# Mutating a helical minibinder against an NTF2 fold immunity protein

The target was an NTF2 fold immunity protein domain-containing protein from Bacteroidales.

Target sequence: MEDLEIKQEIERTIIAFFTEMNGWEIYCEDIDNNPDLSEKEKTELMKLKISSIFIQFCTSKDRKMGLPNCLSWGLEGSYKYDPSKETITDIERVTKNKFHVYTCIEKGLMKELHCYVCVCKSNKWLIDSKKRKWGDDTKWSNIYL

Starting binder sequence: MSPSKKFKVYRIRSEIKVLQKLLQRIEKIPPKDPEEKEKIKQLIKDVKEWIEFLEKQLAKVMQ

Backbone model:
């Protein structure tokens, strides 16, 4: 498969992941506001849905901190994932089975830059990890998905 | 406050702290020319607005 075809598959995967994660954050707001659910029930429902997303899009590794184990979602206006605000700026092959996907979130002139590490497992491109830097910074910091 | 709400507060406060450190770094950049001076001024404004937005969100969560 040519690099262009692989990049197109990775692009679709990243955009689908952003979309599903945005939907999960909205779902969490709805669940959190449901007076008919106990806190235990809310946690179980939120974990069930985020775990399904991670199984579909992410590598299967032990993520003790961050999603899907430690629930965290944004509120309207500050969602962690929003496909209308986070745009792919480059997709770069690193090795045979690894690509970096670079994205940008703009708020005026300030840029929040992400790098998603995507790896090939069993002929499927999956998201393994995420990094962030600000504007013209030279070094990336690891952050949770 | 429920455990999920406590974690939300922790995450918002952590992001504010990250942005405050970023703001301190930007405020120390010496501009090389008037055009860069104006860009740095706008960057400071943008980061302050993000911090203010998150502080409002934190206040809502803590109600």
């Amino acid at each position: 498969m040519e690099d262009l075809e692989i990049k197109q598959e990775i692009e679709r995967t990243i955009i689908a992941f952003f979309t599903e994660m945005n939907g999960w954050e909205i779902y969490c707001e709805d669940i959190d506001n449901n007076p008919d659910l106990s806190e235990k029930e809310k946690t179980e429902l939120m974990k069930l849905k985020i775990s399904s997303i991670f199984i579909q899009f992410c590598t299967s590794k032990d993520r003790k901190m961050g999603l899907p184990n430690c629930l965290s979602w944004g509120l309207e206006g500050s969602y962690k994932y929003d496909p209308s605000k986070e745009t792919i700026t480059d997709i770069e092959r690193v090795t045979k089975n690894k690509f970096h996907v670079y994205t940008c979130i703009e708020k005026g002139l300030m840029k929040e830059l992400h790098c998603y590490v995507c790896v090939c497992k069993s002929n499927k491109w999956l998201i393994d990890s995420k990094k962030r830097k600000w504007g013209d910074d030279t070094k990336w910091s690891n952050i949770y998905l | 406050m429920s455990p999920s709400k406590k974690f939300k507060v922790y995450r918002i406060r952590s992001e504010i702290k990250v942005l405050q450190k970023l703001l301190q770094r930007i405020e120390k950049i010496p501009p090389k020319d008037p055009e860069e001076k104006e860009k740095i001024k706008q960057l400071i404004k943008d980061v302050k607005e993000w911090i203010e937005f998150l502080e409002k969100q934190l206040a809502k969560v803590m109600q």

All structures and outcomes described here were predicted by a model, and none was measured in an experiment.

## 1. Lys39 to Glu

Lys39, in the binder's second helix, packed against Leu109 in a target loop. Model output for the mutation to Glu indicated severely impaired binding.

No reliable bound structure emerged, and the starting design was retained. Glu reverses the charge and offers less hydrocarbon to lay against a leucine, but that small contact hardly explained so large a loss.

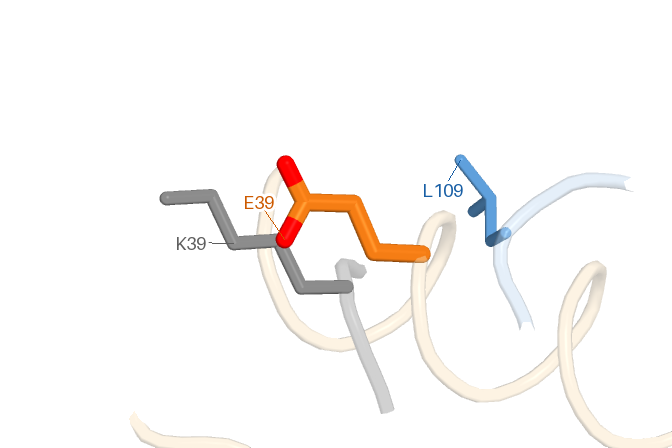
Binder Lys39 to Glu beside target Leu109, with the old side chain in gray, the new one in orange and target residues in blue. These views use one predicted model apiece and draw its polar contacts as dashes; the text counts only contacts that most of the models share.

## 2. Phe7 to Leu, Leu19 to Ala and Asp46 to Phe

In the binder's first helix, Phe7 lay against target Cys70, Leu71 and Ser72, and Leu19 against target Trp134. In the second, Asp46 touched target Gly108 and hydrogen-bonded to the backbone of Leu109. The predicted effect of the three mutations was much weaker binding.

The model could not place this candidate with confidence, and it was dropped. Ala offers less packing surface than Leu, and the Phe side chain cannot supply Asp's hydrogen bond, but no mutation could be blamed individually.

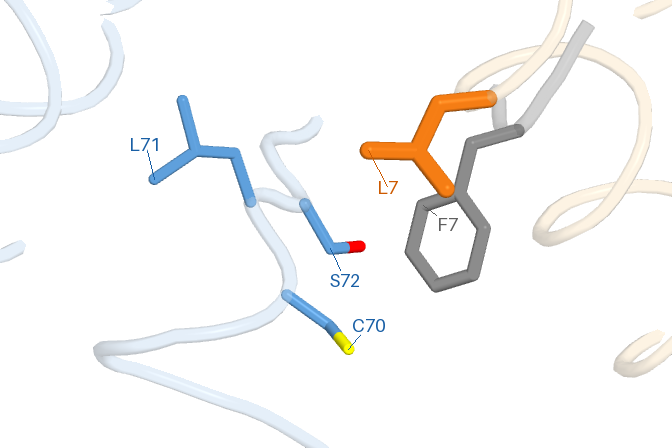
Binder Phe7 to Leu with target Cys70, Leu71 and Ser72.

## 3. Gln42 to Leu

Gln42, in the binder's second helix, also rested on target Leu109. For the Leu variant, the predicted strength of binding shrank, so Gln stayed.

The new side chain still touched Leu109, leaving the loss unexplained by the contacts. Perhaps this position is partly exposed and suits a polar tip. A hydrophobic neighbor on the target did not guarantee a gain from a hydrophobic mutation.

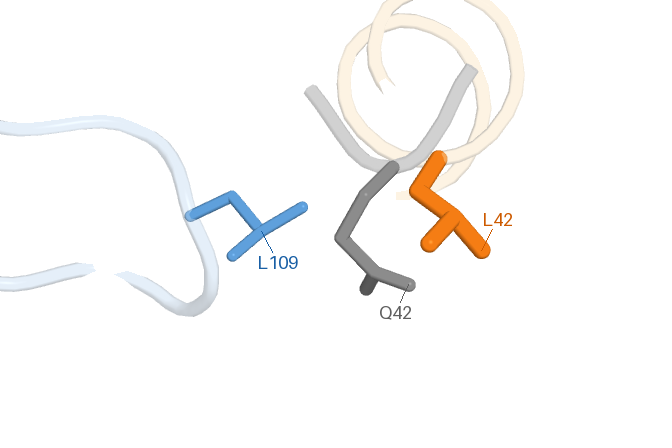
Binder Gln42 to Leu beside target Leu109.

## 4. Glu15 to Ile

Glu15, in the binder's first helix, formed a salt bridge with target Arg132 while lying near the like charge of target Glu112. The Ile variant's affinity was estimated to be far below that of the best design so far.

It had no dependable docking arrangement and was discarded. Ile would remove both the repulsion and the salt bridge, so the result suggested that pairing with Arg132 mattered more.

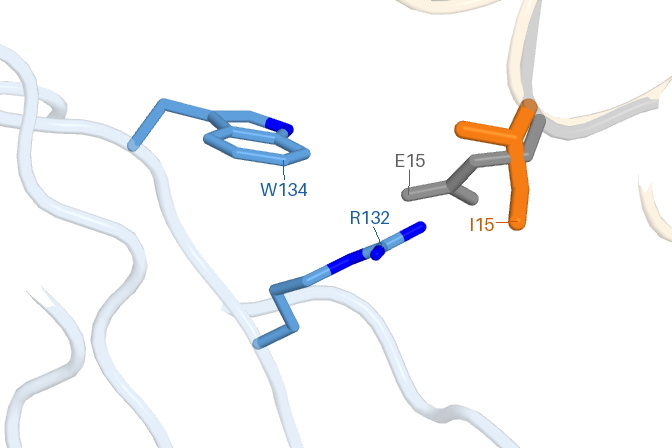
Binder Glu15 to Ile, overlaid on the earlier design's pose, with target Arg132 and Trp134.

## 5. Leu43 to Tyr

Leu43, in the binder's second helix, packed against target Leu109 and Met110. With Tyr in its place, the model reported greatly impaired binding.

The binder's placement became uncertain, and Leu was kept. A rigid aromatic ring may have been too bulky for the space between the helix and these hydrophobic side chains.

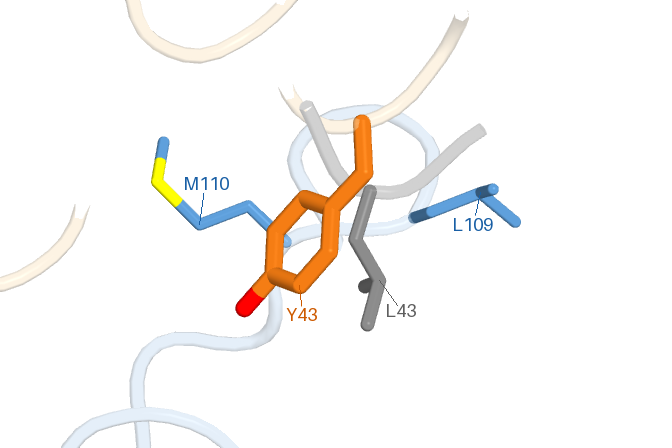
Binder Leu43 to Tyr with target Leu109 and Met110.

## 6. Leu22 to Glu

From the binder's first helix, Leu22 contacted target Met110 and Trp134. The expected effect of the mutation to Glu was far weaker binding.

No convincing complex was produced, and the mutation was rejected. A carboxylate pressed against nonpolar groups gives up favorable interactions with water, which probably made it a poor partner for this patch.

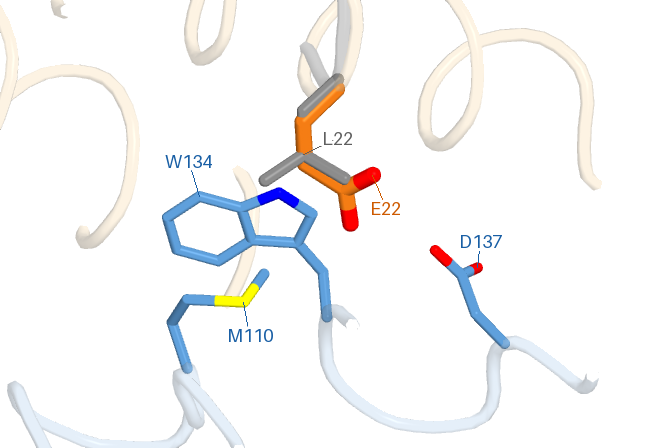
Binder Leu22 to Glu, superimposed on the earlier design's pose, with target Met110, Trp134 and Asp137.

## 7. Lys39 to Pro, Gln42 to Ala and Leu43 to Phe

All three original residues sat in the binder's second helix and touched target Leu109, with Leu43 also reaching Met110. For this variant, the computed strength of binding fell sharply.

Its bound structure was unreliable, and none of the mutations was kept. Pro can disrupt a helix, Ala removes contact surface, and Phe may have crowded position 43 as suspected for Tyr. Their effects could not be separated.

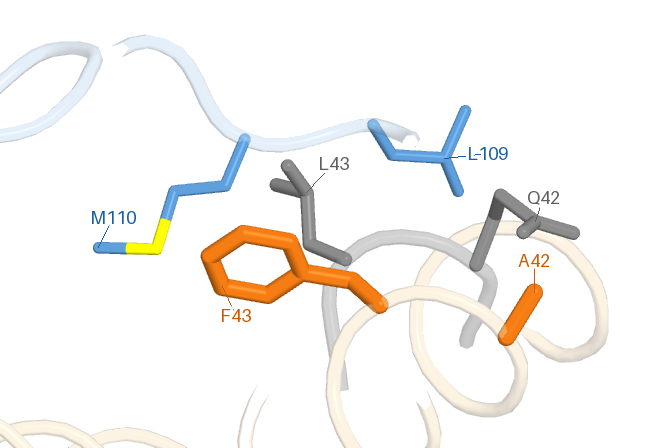
Binder Leu43 to Phe and Gln42 to Ala with target Leu109 and Met110.

## 8. Arg25 to His

Arg25, in the binder's first helix, made a salt bridge with Asp137 in a target loop. The His variant's estimated affinity was much lower than that of the best design so far, which was still the starting sequence.

The model found no trustworthy placement, and Arg remained. His is shorter and mostly uncharged at neutral pH, so it probably could not sustain the pairing with Asp137.

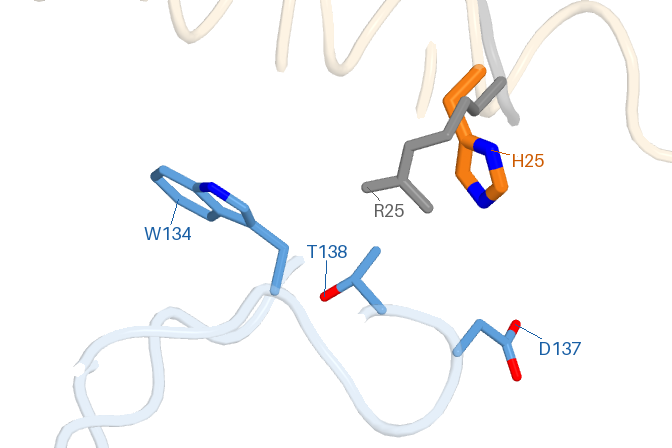
Binder Arg25 to His with target Trp134, Asp137 and Thr138.

## 9. Ser4 to Ile

Ser4, near the beginning of the binder's first helix, had no consistent contact with the target. Model output for the mutation to Ile showed improved binding, and this candidate became the best design so far.

Ile4 packed against target Thr43 and Trp73. The larger, nonpolar side chain apparently reached surface that Ser had left unused, extending the interface without giving up an established contact at this position.

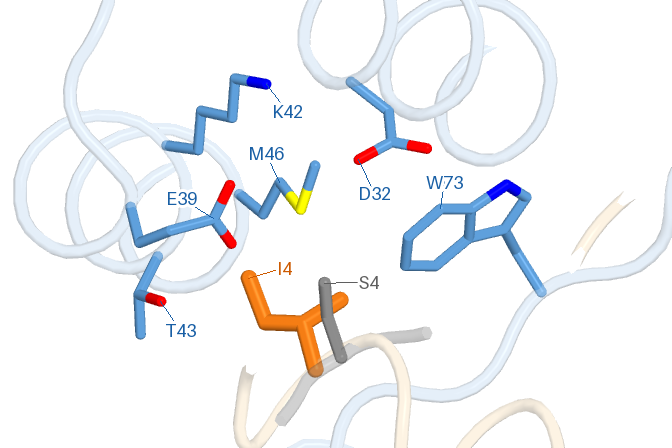
Binder Ser4 to Ile with target Asp32, Glu39, Lys42, Thr43, Met46 and Trp73.

## 10. Lys8 to Arg

One helical turn beyond Ile4, binder Lys8 lay against target Trp73 and Leu75. The mutation to Arg was predicted to give stronger binding, and it was carried forward with Ile4.

Arg8 still packed on Trp73, but also hydrogen-bonded to its backbone and formed a salt bridge with target Asp32. It no longer touched Leu75, which binder Lys60 now contacted. Arg keeps the positive charge while offering a broader group of hydrogen-bond donors, a plausible source of the gain.

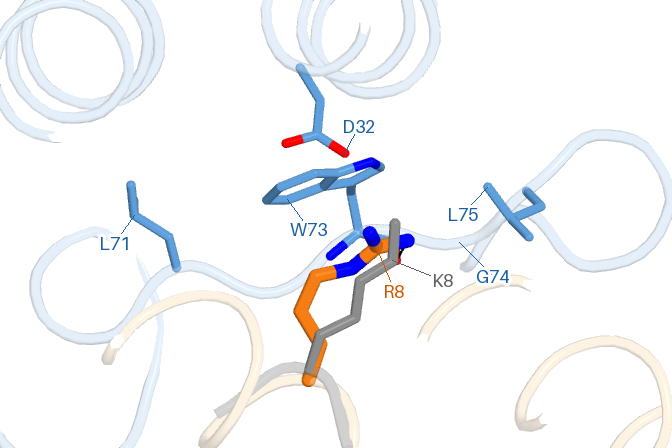
Binder Lys8 to Arg with target Asp32, Leu71, Trp73, Gly74 and Leu75.

## 11. Ser2 to Thr

Ser2, in the binder's N-terminal loop, touched and hydrogen-bonded to target Glu39. For the Thr variant, the modelled strength of binding held roughly steady, and the mutation was not adopted.

Thr2 kept the packing but lost the hydrogen bond. That bond probably contributed little, as is common at an exposed chain end where water competes for polar groups.

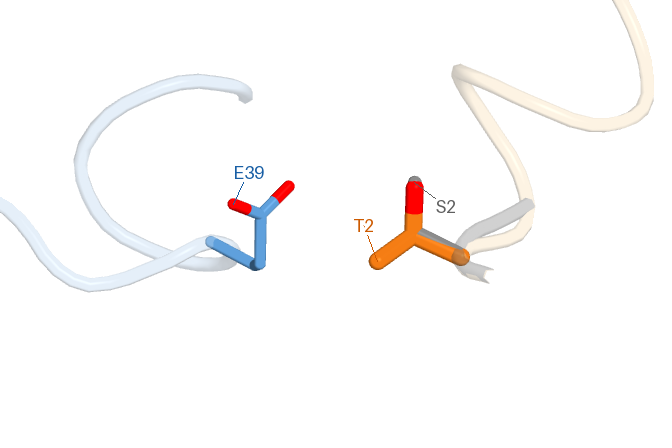
Binder Ser2 to Thr beside target Glu39.

## 12. Lys60 to Ile

Lys60, late in the binder's second helix, rested against target Leu75. The Ile variant's affinity was estimated to be close to that of the best design so far, so Lys stayed.

Ile60 also touched Leu75. The hydrocarbon portion of Lys may already have supplied what this contact needed.

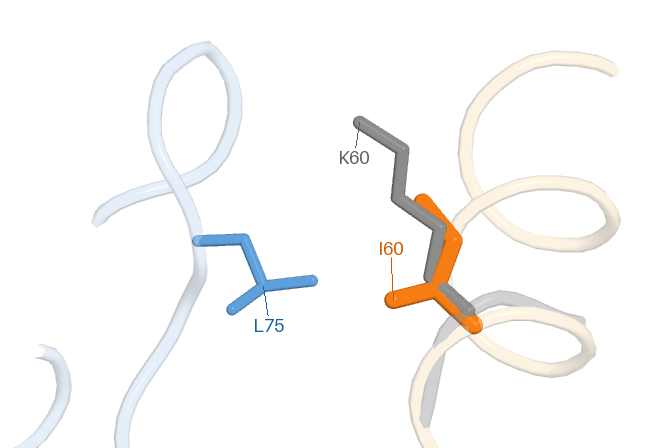
Binder Lys60 to Ile beside target Leu75.

## 13. Pro3 to Gln, Arg11 to Asp and Leu22 to Tyr

These positions all belonged to the binder's first helix. Pro3 had no regular target partner, Arg11 sat near the like charge of target Lys80, and Leu22 packed on target Met110 and Trp134. The model reported improved binding for the combination, and all three mutations joined the best design so far.

Asp11 formed a salt bridge with Lys80, and both packed against and hydrogen-bonded to target Ser72. Tyr22 kept the Trp134 contact but lost Met110, while Gln3 made no lasting contact. Turning repulsion into attraction at position 11 was a plausible explanation, although no candidate isolated it. Tyr22, unlike the earlier Glu, offered a broad, uncharged surface to the tryptophan.

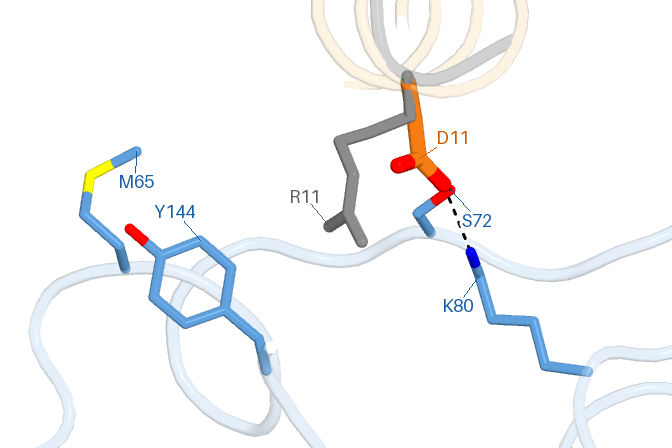
Binder Arg11 to Asp with target Met65, Ser72, Lys80 and Tyr144.

## 14. Gln42 to Glu

Binder Gln42 still packed against target Leu109. The mutation to Glu was expected to make binding neither appreciably stronger nor weaker, and it was not kept.

Glu42 preserved the contact. Glu and Gln share a similar shape and a polar tip, so this result, together with the poorer Leu variant, suggested that those features mattered more than charge.

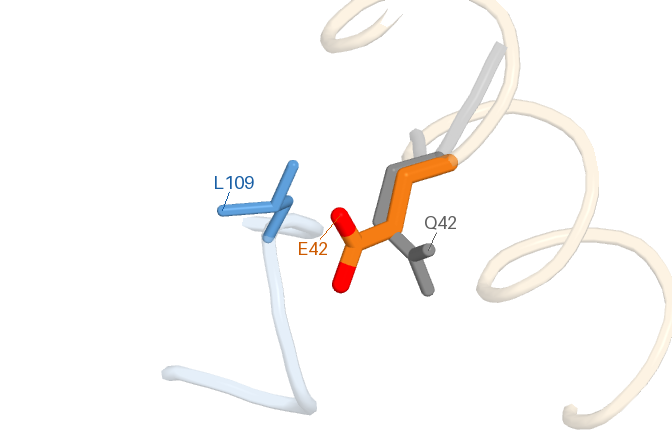
Binder Gln42 to Glu beside target Leu109.

## 15. Ser2 to Thr, Phe7 to Asn and Glu15 to Asp

Binder Ser2 now only grazed target Glu39, and Phe7 packed on target Cys70 and Ser72. Glu15 remained paired with target Arg132, close to Glu112. For the triple variant, the predicted strength of binding was largely maintained, and the best design so far was left unchanged.

Thr2 packed on Glu39, while Asn7 touched Cys70 and hydrogen-bonded to the backbone of target Leu71. Asp15 kept the salt bridge without the close approach to Glu112. Elsewhere, binder Gln57 gained a hydrogen bond to target Ser78, and Asp11 lost its packing on Ser72. Gains and losses may have cancelled, but the contrast with Ile15 supported a need for an acid opposite Arg132.

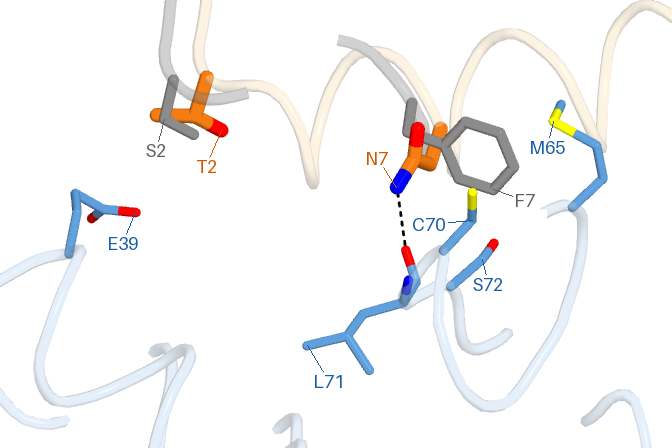
Binder Phe7 to Asn and Ser2 to Thr with target Glu39, Met65, Cys70, Leu71 and Ser72.

## 16. Ser2 to Thr

Here the mutation was made alone, in the design where binder Ser2 just brushed target Glu39. The variant's estimated affinity was similar to that of the best design so far, and Ser was retained.

Thr2 packed against Glu39, but as in candidate 11, this position seemed to have little influence.

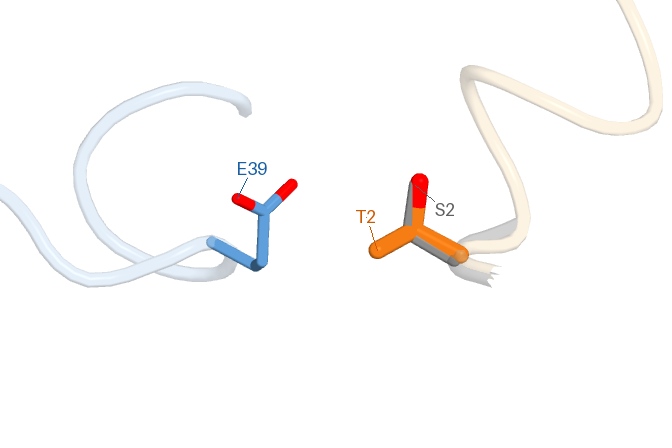
Binder Ser2 to Thr next to target Glu39.

## 17. Gln57 to Asp

Gln57, in the binder's second helix, packed on target Leu75. Model output for the mutation to Asp indicated essentially unaltered binding, so it was not carried forward.

Asp57 kept that contact and added a hydrogen bond to target Ser78. The bond may only have offset the cost of drawing a charged group away from water.

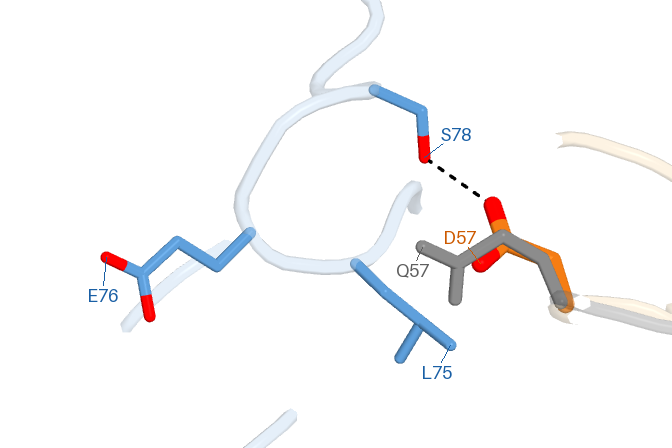
Binder Gln57 to Asp with target Leu75, Glu76 and Ser78.

## The best design and what the predictions favor

Candidate 13 was the best overall, carrying Pro3 to Gln, Ser4 to Ile, Lys8 to Arg, Arg11 to Asp and Leu22 to Tyr. Its interface was modelled with confidence, and its predicted binding was far stronger than that of the starting design.

Final binder sequence: MSQIKKFRVYDIRSEIKVLQKYLQRIEKIPPKDPEEKEKIKQLIKDVKEWIEFLEKQLAKVMQ

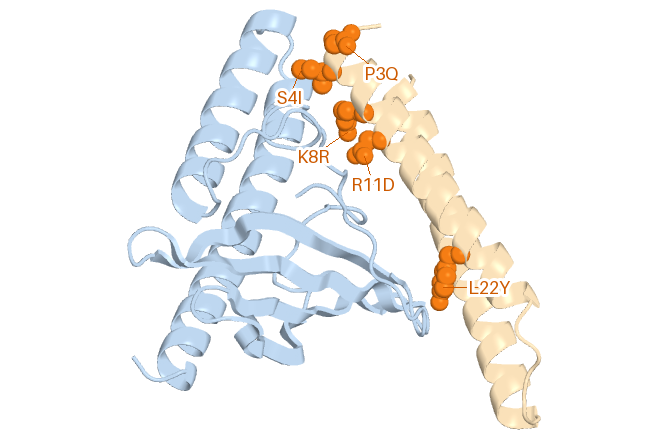
The final complex, with the target in pale blue, the binder in pale orange and side chains that differ from the start as orange spheres.

Along the binder's first helix, the predictions favored a hydrophobic residue at position 4 against target Thr43 and Trp73, and Arg at position 8. Arg8 kept its packing and backbone hydrogen bond with Trp73 in the final model, though not its salt bridge to Asp32. Complementary charges were also favored: an acid at 15 for target Arg132, Arg at 25 for target Asp137 and, on evidence from a combined mutation, Asp at 11 for target Lys80.

The target's hydrophobic patch was best matched by uncharged side chains. Binder Val18, Leu19 and Tyr22 covered Trp134, Leu43 met Leu109 and Met110, and Val47 and Trp50 also packed on Met110. Binder Asp46 hydrogen-bonded to the Leu109 backbone, and Phe53 rested on target Gly77 and Ser78. Apart from positions 22 and 43, these were never varied alone, so their requirements remained uncertain.

Binder positions 2, 57 and 60 tolerated the mutations tried without a predicted gain, as did position 7 within a combination, while position 42 suited Gln or Glu. The predictions argued against Glu at 22 or 39, Leu at 42, an aromatic ring at 43, and giving up the charge pairs at 15 and 25.